Researcher: The target is an acetyltransferase domain protein from Rhodococcus: MLELRRTDGSDPEFRALAAALDGDLHSRYGNDQDAYTGFNELAADAVVVVAYEEGIAVGCGAFRPHDEHRVELKRMYVADTHRGRGIARAVLGALEEWARRAGFAGAVLETGVLQTEAMALYRRSGYEEVENFGPYIGMPLSVCFAKVL

The starting design is an 83-residue minibinder: SEERAEERARLMAELRMVAWRISLRAMLSPGLEEAGHEFFRAMREYSRRLSPDLLRELIRRLEDAEDVGEAMRILREVAARAR

In silico complex, binder last:
Amino acid sequence: MLELRRTDGSDPEFRALAAALDGDLHSRYGNDQDAYTGFNELAADAVVVVAYEEGIAVGCGAFRPHDEHRVELKRMYVADTHRGRGIARAVLGALEEWARRAGFAGAVLETGVLQTEAMALYRRSGYEEVENFGPYIGMPLSVCFAKVL
Amino acid sequence: SEERAEERARLMAELRMVAWRISLRAMLSPGLEEAGHEFFRAMREYSRRLSPDLLRELIRRLEDAEDVGEAMRILREVAARAR
Repeated sequence: MLELRRTDGSDPEFRALAAALDGDLHSRYGNDQDAYTGFNELAADAVVVVAYEEGIAVGCGAFRPHDEHRVELKRMYVADTHRGRGIARAVLGALEEWARRAGFAGAVLETGVLQTEAMALYRRSGYEEVENFGPYIGMPLSVCFAKVL
Repeated sequence: SEERAEERARLMAELRMVAWRISLRAMLSPGLEEAGHEFFRAMREYSRRLSPDLLRELIRRLEDAEDVGEAMRILREVAARAR
């Protein structure tokens, strides 16, 4: 049974999953990741959801405020052995609900052009591709999405 | 002016970050989740009326707040001085 837990960026299970994500990104983008990792750092104040299956942390996602009305989603990841089970969608739904309760009207995110599974998830979840924003402007390997919550 | 608008935007962004940290800590604490949500919504509403000087004061005082209850009292005190 999947259990979703709310936490913050200091959570050790979240940090382990985030490190696994960073490893995957490095293998896909190589040295170009160094330019992107500065954009993806999370403060300890990020809102985090960790997904557990049978007591094992298998997925996560986070958000922080982007501007007055929107959150930015970050660090969406599901362990390789647990993909294809709806875990990422469940984590995304929990983050969106939390953002709505906090009074945000929308969500934005960036993902890499090689993250085809992530892009498919966001499109199925009602996100639309938008022009790159913030630090992603002019970044050819970044694709940005947005959704009205 | 353009410089004044940019200064206000920077202060609002800083306030949002400080207030979010306080709100998140409360949302993760037993019995304080709703207080966290309430503080962040009140911060967003009341800060719209604040001058840059009041925004700077609010940021400074919130950085030293011990909990969300103190943060809410600070917010109300500063907001009461806005016209």

How does it sit on the target?

Modeller: This helical binder has no reliable placement to begin with. All structures and binding effects here are computed predictions, not measurements. Each candidate is compared with the template, meaning the best design so far, and every substitution is in the binder.

Researcher: Does p.Trp20Val + p.Leu24Trp + p.Leu28Met improve binding to the target? All three positions are in helix 1, with no assignable contacts.

Modeller: No, it is predicted to make binding worse. The binder's placement stays uncertain, so contacts cannot explain the loss.

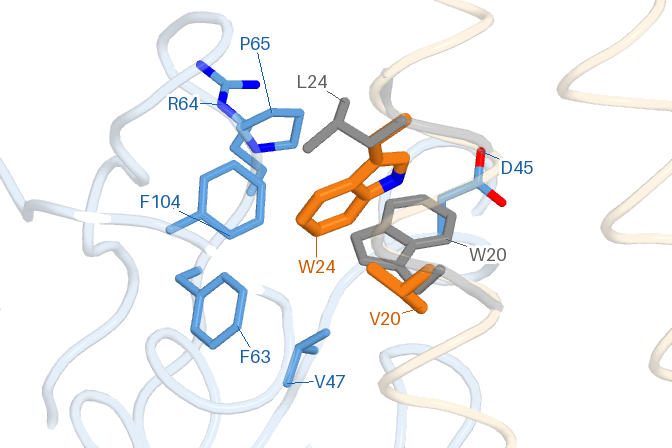
Binder substitutions p.Trp20Val + p.Leu24Trp near target Asp45, Val47, Phe63 and Pro65, with the old binder laid onto the new pose, old side chains gray, new ones orange and target residues blue. Throughout, dashed lines are the polar contacts of just the one model drawn; the text goes by what most predictions agree on, which may be fewer bonds.

Researcher: What's the verdict on p.Arg16Gly + p.Met17Gln + p.Arg44His? These span helices 1 and 2, again without known partners.

Modeller: Unfavorable: weaker predicted binding. No dependable pose emerges. Glycine can destabilize a helix, but its effect cannot be separated from the other two changes.

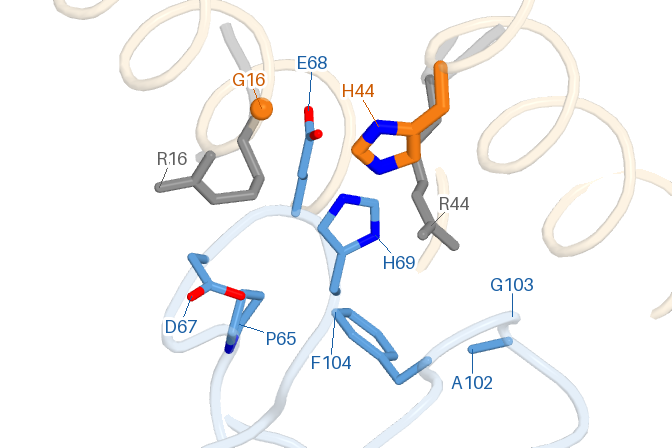
Binder substitutions p.Arg16Gly + p.Arg44His near target Pro65, Asp67, Glu68 and Gly103.

Researcher: Glu34 in helix 2 has no defined contacts either. Is p.Glu34Met a good idea or a bad one for binding?

Modeller: A bad idea; modelled binding drops. A negative charge gives way to a hydrophobic side chain, but with the pose still unresolved, the cause is unclear. The starting design remains the template.

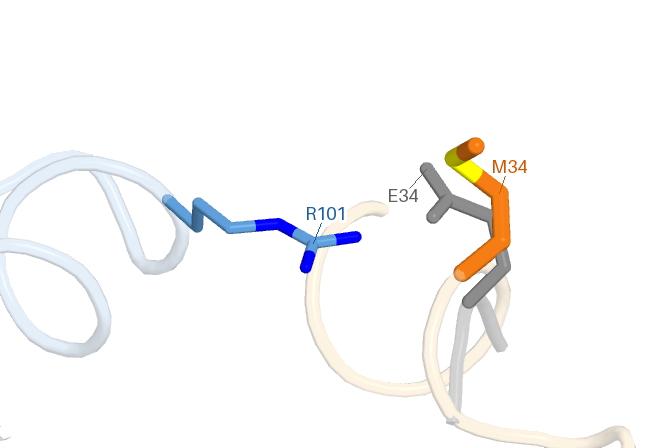
Binder substitution p.Glu34Met beside target Arg101.

Researcher: Is p.His37Phe likely to strengthen binding? His37 is also in helix 2, with no established partner.

Modeller: Yes, the predicted gain is large, and this becomes the template. The binder now adopts a well-defined pose, with Phe37 against Trp98, Arg101 and Ala102 on a target helix. A nonpolar ring probably suits this patch better than polar histidine, since it can cover tryptophan's ring, alanine's methyl group and the hydrocarbon part of arginine.

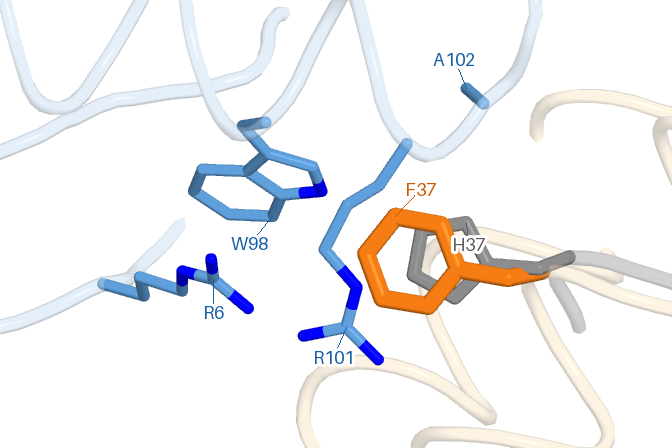
Binder substitution p.His37Phe near target Trp98, Arg101 and Ala102.

Researcher: In that pose, Phe37 is flanked by binder Glu34, which forms a salt bridge with target Arg101, and binder Arg41, which hydrogen-bonds to that residue's backbone. Does p.Glu34Leu + p.Phe37Leu + p.Arg41Ile make this a weaker binder?

Modeller: Yes, far weaker in the prediction. Leu34 has no lasting contact, Leu37 keeps target Arg101 and Ala102 but misses Trp98, and Ile41 rests on Ala102. Binder Leu28 also loses Trp98. Reduced packing and the missing polar links may both contribute.

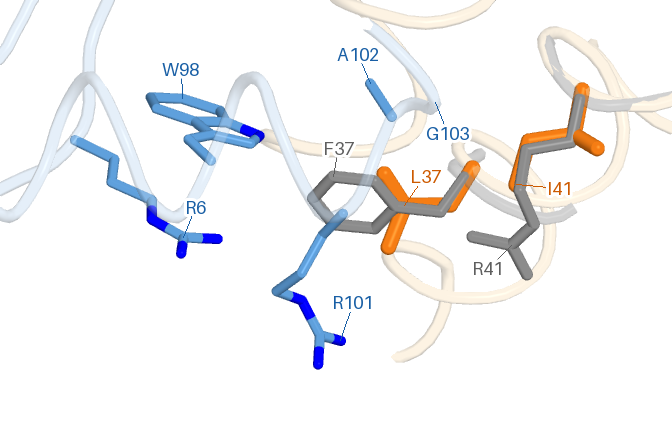
Binder substitutions p.Phe37Leu + p.Arg41Ile near target Trp98, Arg101 and Ala102.

Researcher: Does p.Phe37Asp improve binding? It replaces the ring lying against target Trp98, Arg101 and Ala102.

Modeller: No, predicted binding is much worse, and the binder no longer has a settled position. Although target Arg101 offers an opposite charge, a short carboxylate probably covers this patch poorly and is costly to strip of water.

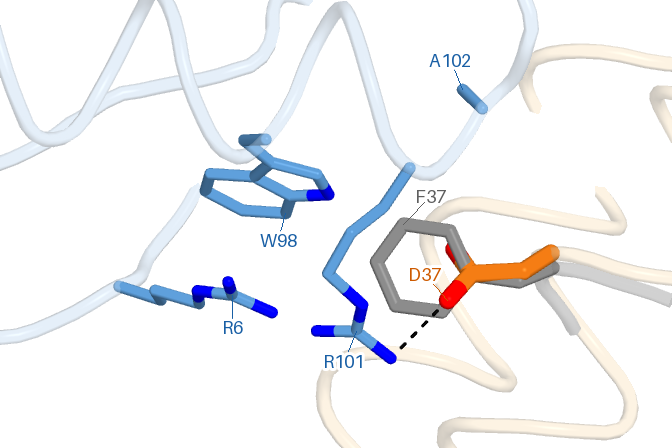
Binder substitution p.Phe37Asp near target Trp98, Arg101 and Ala102.

Researcher: Binder Val78, in helix 4, makes no consistent target contact. What's the verdict on p.Val78Ile?

Modeller: Indifferent: no real change in computed binding. Ile78 doesn't engage the target either, so one extra carbon presumably matters little there. The template keeps valine.

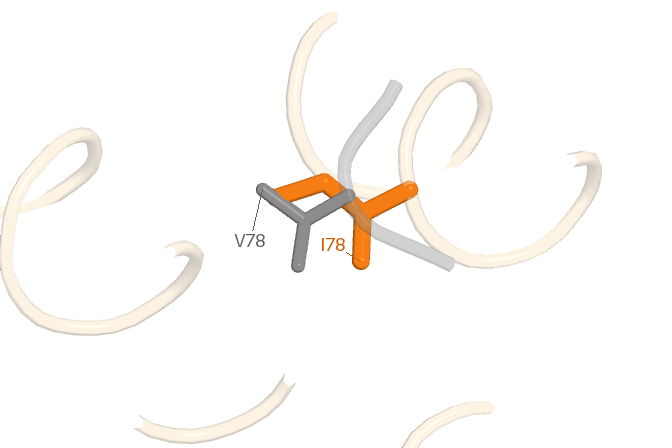
Binder substitution p.Val78Ile, with no target residue close enough to draw.

Researcher: Back at the ring that meets target Trp98, Arg101 and Ala102, is p.Phe37Ile a good idea or a bad one?

Modeller: A bad idea; expected affinity falls. Ile37 retains only target Arg101. Being hydrophobic seems insufficient here, as the shorter, branched side chain lacks phenylalanine's reach and flat face.

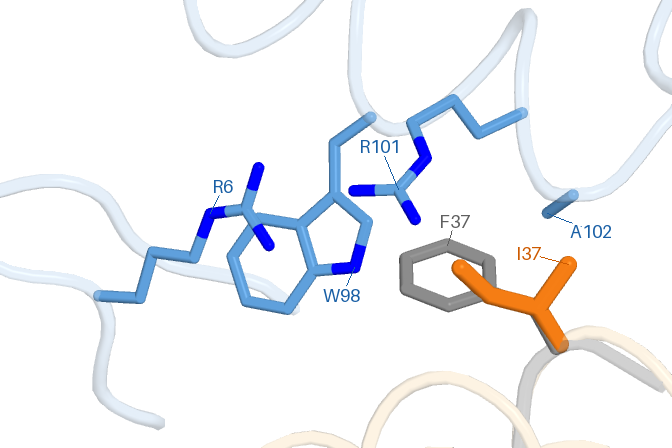
Binder substitution p.Phe37Ile near target Trp98, Arg101 and Ala102.

Researcher: Met27 in the binder's helix 1 also leans on target Trp98. Is p.Met27Phe likely to strengthen binding?

Modeller: No, it is predicted to be about neutral, so Met27 stays. Phe27 still meets Trp98, while binder Leu28 loses that contact and binder Arg16 loses target Pro65. Either side chain seems adequate at position 27, and those two contacts may be dispensable or compensated by the ring.

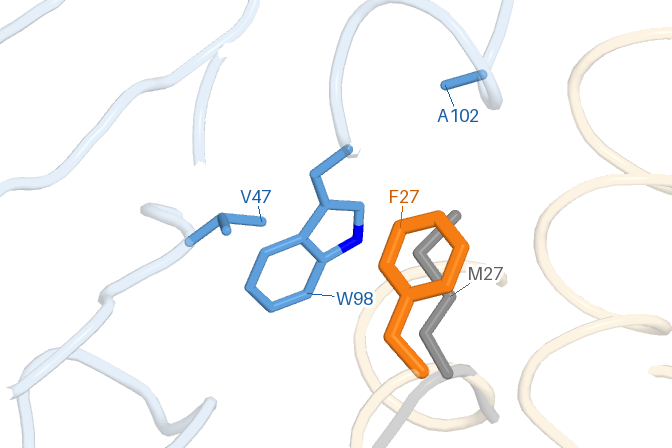
Binder substitution p.Met27Phe near target Val47, Trp98 and Ala102.

Researcher: Does p.Leu24Ser + p.Met27Leu + p.Arg44Met weaken binding? Leu24 sits against target Asp45, Val47 and Trp98, Met27 shares Trp98, and Arg44 hydrogen-bonds to the backbone of target Glu68 and Gly103.

Modeller: Yes, modelled binding is far weaker. Ser24 only grazes target Asp45 and Val47, Leu27 skims Arg6 and Val47, and Met44 rests on Glu68. Binder Arg41 gains target Gly103, but binder Arg16 and Leu28 lose Pro65 and Trp98, respectively. Thinner hydrophobic packing along helix 1 is a plausible cause, though no single substitution can be blamed.

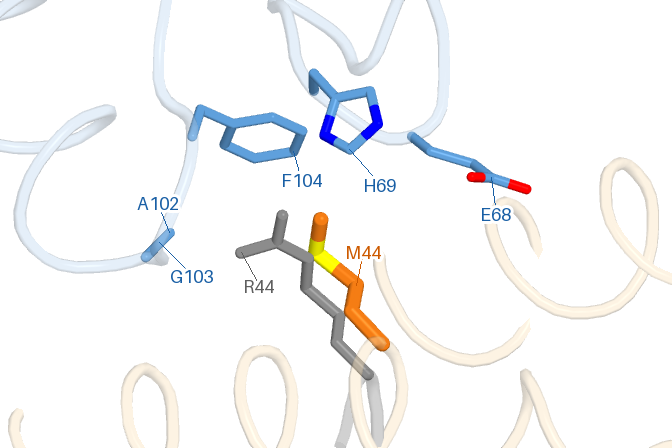
Binder substitution p.Arg44Met near target Glu68, His69 and Gly103.

Researcher: Binder Phe40, in helix 2, lies against target Phe104. Does p.Phe40Arg improve binding?

Modeller: No, it makes predicted binding worse. Arg40 keeps Phe104 and adds a hydrogen bond to the backbone of target Glu68. However, binder Arg16 loses target Pro65 and Asp67, and binder Trp20 loses Ala102. The new bond apparently cannot repay the loss of an aromatic partner and the disturbed packing nearby.

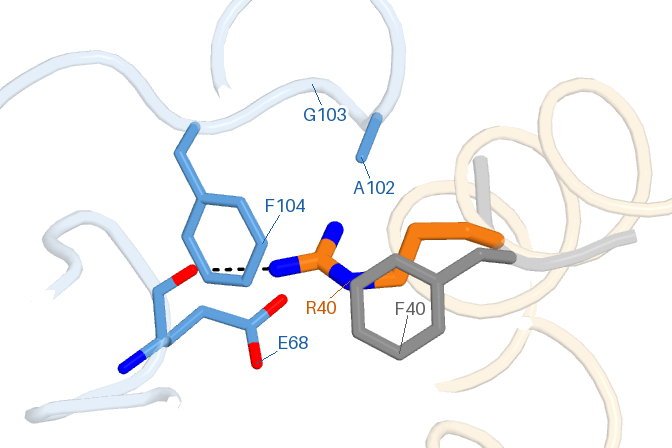
Binder substitution p.Phe40Arg near target Glu68 and Phe104.

Researcher: What's the verdict on p.Met12Arg + p.Leu15Ala + p.Arg44Asn? Met12 and Leu15 in helix 1 have no persistent contacts, while Arg44 bonds to the backbone of target Glu68 and Gly103.

Modeller: Favorable: stronger predicted binding, so all three join Phe37 in the template. Arg12 forms a salt bridge with target Glu68, while Ala15 and Asn44 have no stable partners. Binder Arg16 trades packing on target Pro65 and Asp67 for a hydrogen bond to the Glu68 backbone, and binder Arg41 gains Gly103. Charge pairing with this acidic loop may explain the gain, but none of the three changes is tested alone.

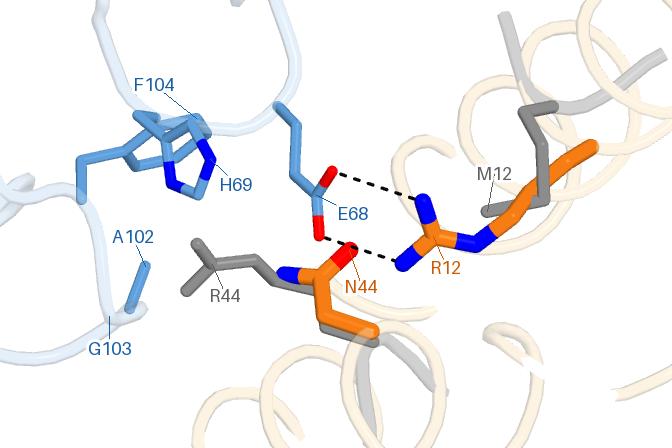
Binder substitutions p.Met12Arg + p.Arg44Asn near target Glu68, His69 and Gly103.

Researcher: In this template Phe37 still covers target Trp98, Arg101 and Ala102. Good idea or bad: p.Phe37Lys?

Modeller: Bad; computed binding drops sharply, and the pose becomes uncertain. Lysine removes the ring and would bring a positive charge to a largely nonpolar patch beside target Arg101. Since aspartate also fares badly, the sign of the charge is probably not the main issue.

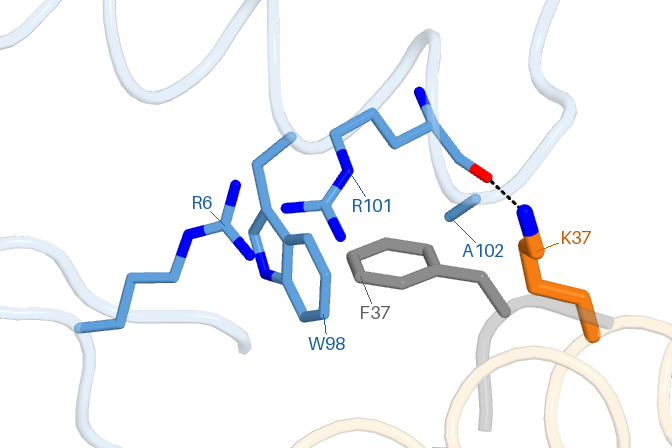
Binder substitution p.Phe37Lys near target Trp98, Arg101 and Ala102.

Researcher: Is p.Met17Val + p.Arg41Tyr + p.Arg48Val likely to strengthen binding? Met17 contacts target Asp45 and Pro65. Arg41 bonds to the target's Arg101 backbone and lies along Ala102 and Gly103, while Arg48, further along helix 2, just brushes Glu68.

Modeller: No, it is expected to weaken it. Val17 and Val48 make no sustained contact, whereas Tyr41 keeps the backbone bond and packs against target Arg101 and Ala102. Losing methionine's reach at position 17 may be responsible, though the combination leaves that open.

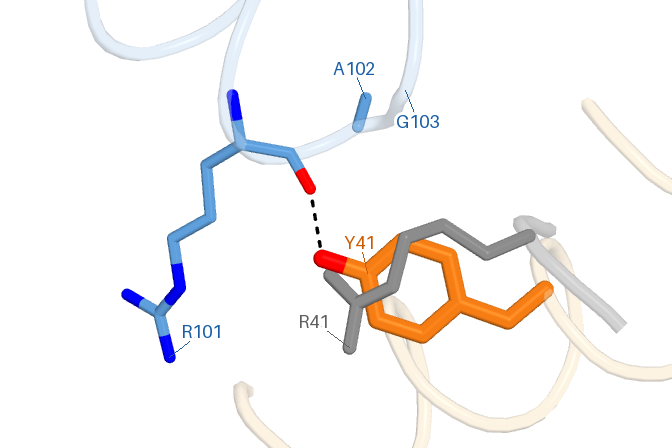
Binder substitution p.Arg41Tyr near target Arg101, Ala102 and Gly103.

Researcher: Does p.Met17Tyr + p.Phe37Gln + p.Arg41Leu make this a weaker binder? On the target, Met17 touches Asp45 and Pro65, Phe37 covers the Trp98 patch, and Arg41 spans Arg101 to Gly103.

Modeller: Yes, much weaker by prediction. Tyr17 keeps only Asp45, Gln37 keeps only Arg101, and Leu41 scarcely reaches Ala102 and Gly103. Binder Glu34 also loses its salt bridge. The result fits the other replacements of Phe37, although all three changes could contribute.

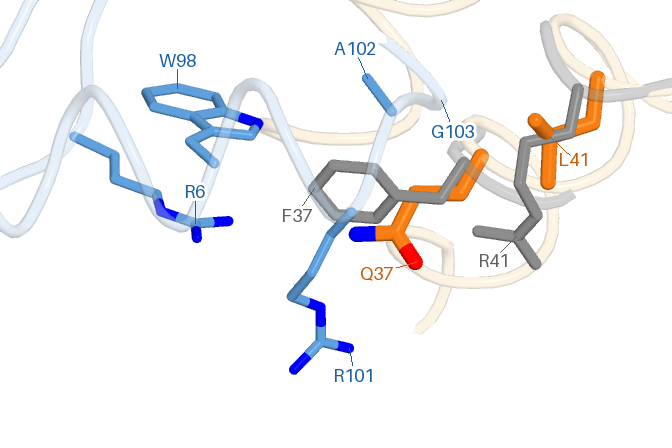
Binder substitutions p.Phe37Gln + p.Arg41Leu near target Trp98, Arg101, Ala102 and Gly103.

Researcher: Does p.Arg41Met alone improve binding? It replaces the side chain that bonds to the target's Arg101 backbone and rests on Ala102 and Gly103.

Modeller: No, it's roughly neutral in the prediction, and the template keeps arginine. Met41 makes only glancing contact with target Arg101 and Ala102, which suggests the hydrogen bond brings little net benefit.

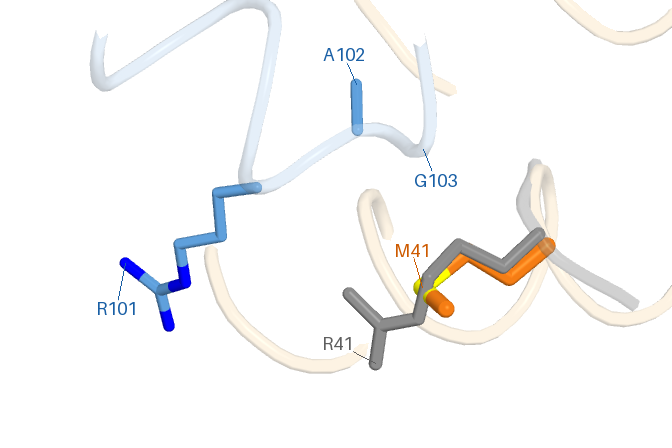
Binder substitution p.Arg41Met near target Arg101, Ala102 and Gly103.

Researcher: Which design comes out best overall?

Modeller: The one carrying p.Met12Arg + p.Leu15Ala + p.His37Phe + p.Arg44Asn: SEERAEERARLRAEARMVAWRISLRAMLSPGLEEAGFEFFRAMNEYSRRLSPDLLRELIRRLEDAEDVGEAMRILREVAARAR

It is predicted to bind far better than the starting design, through a confidently modelled interface on helices 1 and 2.

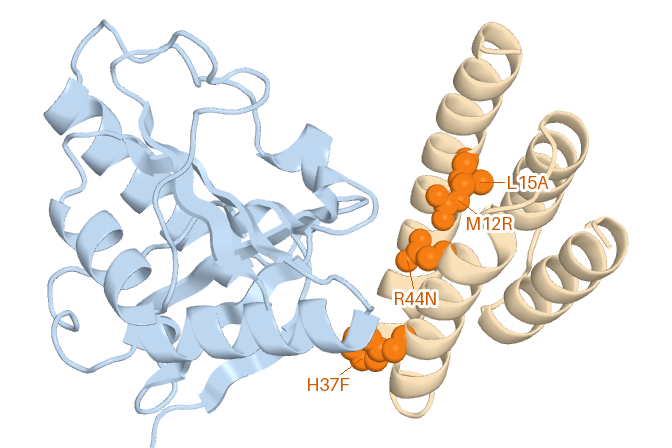
The whole final complex, with the target pale blue, the binder pale orange and side chains that differ from the start as orange spheres.

Researcher: So what does this target want from a binder?

Modeller: Above all, the predictions favor phenylalanine at binder position 37, against target Trp98, Arg101 and Ala102. At position 40, beside target Phe104, they prefer phenylalanine to arginine.

They also favor bulky hydrophobic side chains along helix 1, although the evidence comes mostly from combined substitutions. Binder Met17, Trp20 and Leu24 together cover target Asp45, Val47 and Pro65, with Trp20 also bonding to the Asp45 backbone and reaching Phe63, Ala102 and Phe104. Binder Met27 and Leu28 meet Trp98, and phenylalanine is tolerated at 27.

Around that core, the favored design pairs charges: binder Glu34 with target Arg101, and binder Arg12 with target Glu68, whose backbone also bonds to binder Arg16. The hydrogen bonds from binder positions 41 and 44 appear replaceable.

The predictions argue against charged or smaller aliphatic residues at 37 and, less certainly, against shortening the hydrophobic contact residues of helix 1. They also caution against giving up aromatic packing for an extra hydrogen bond.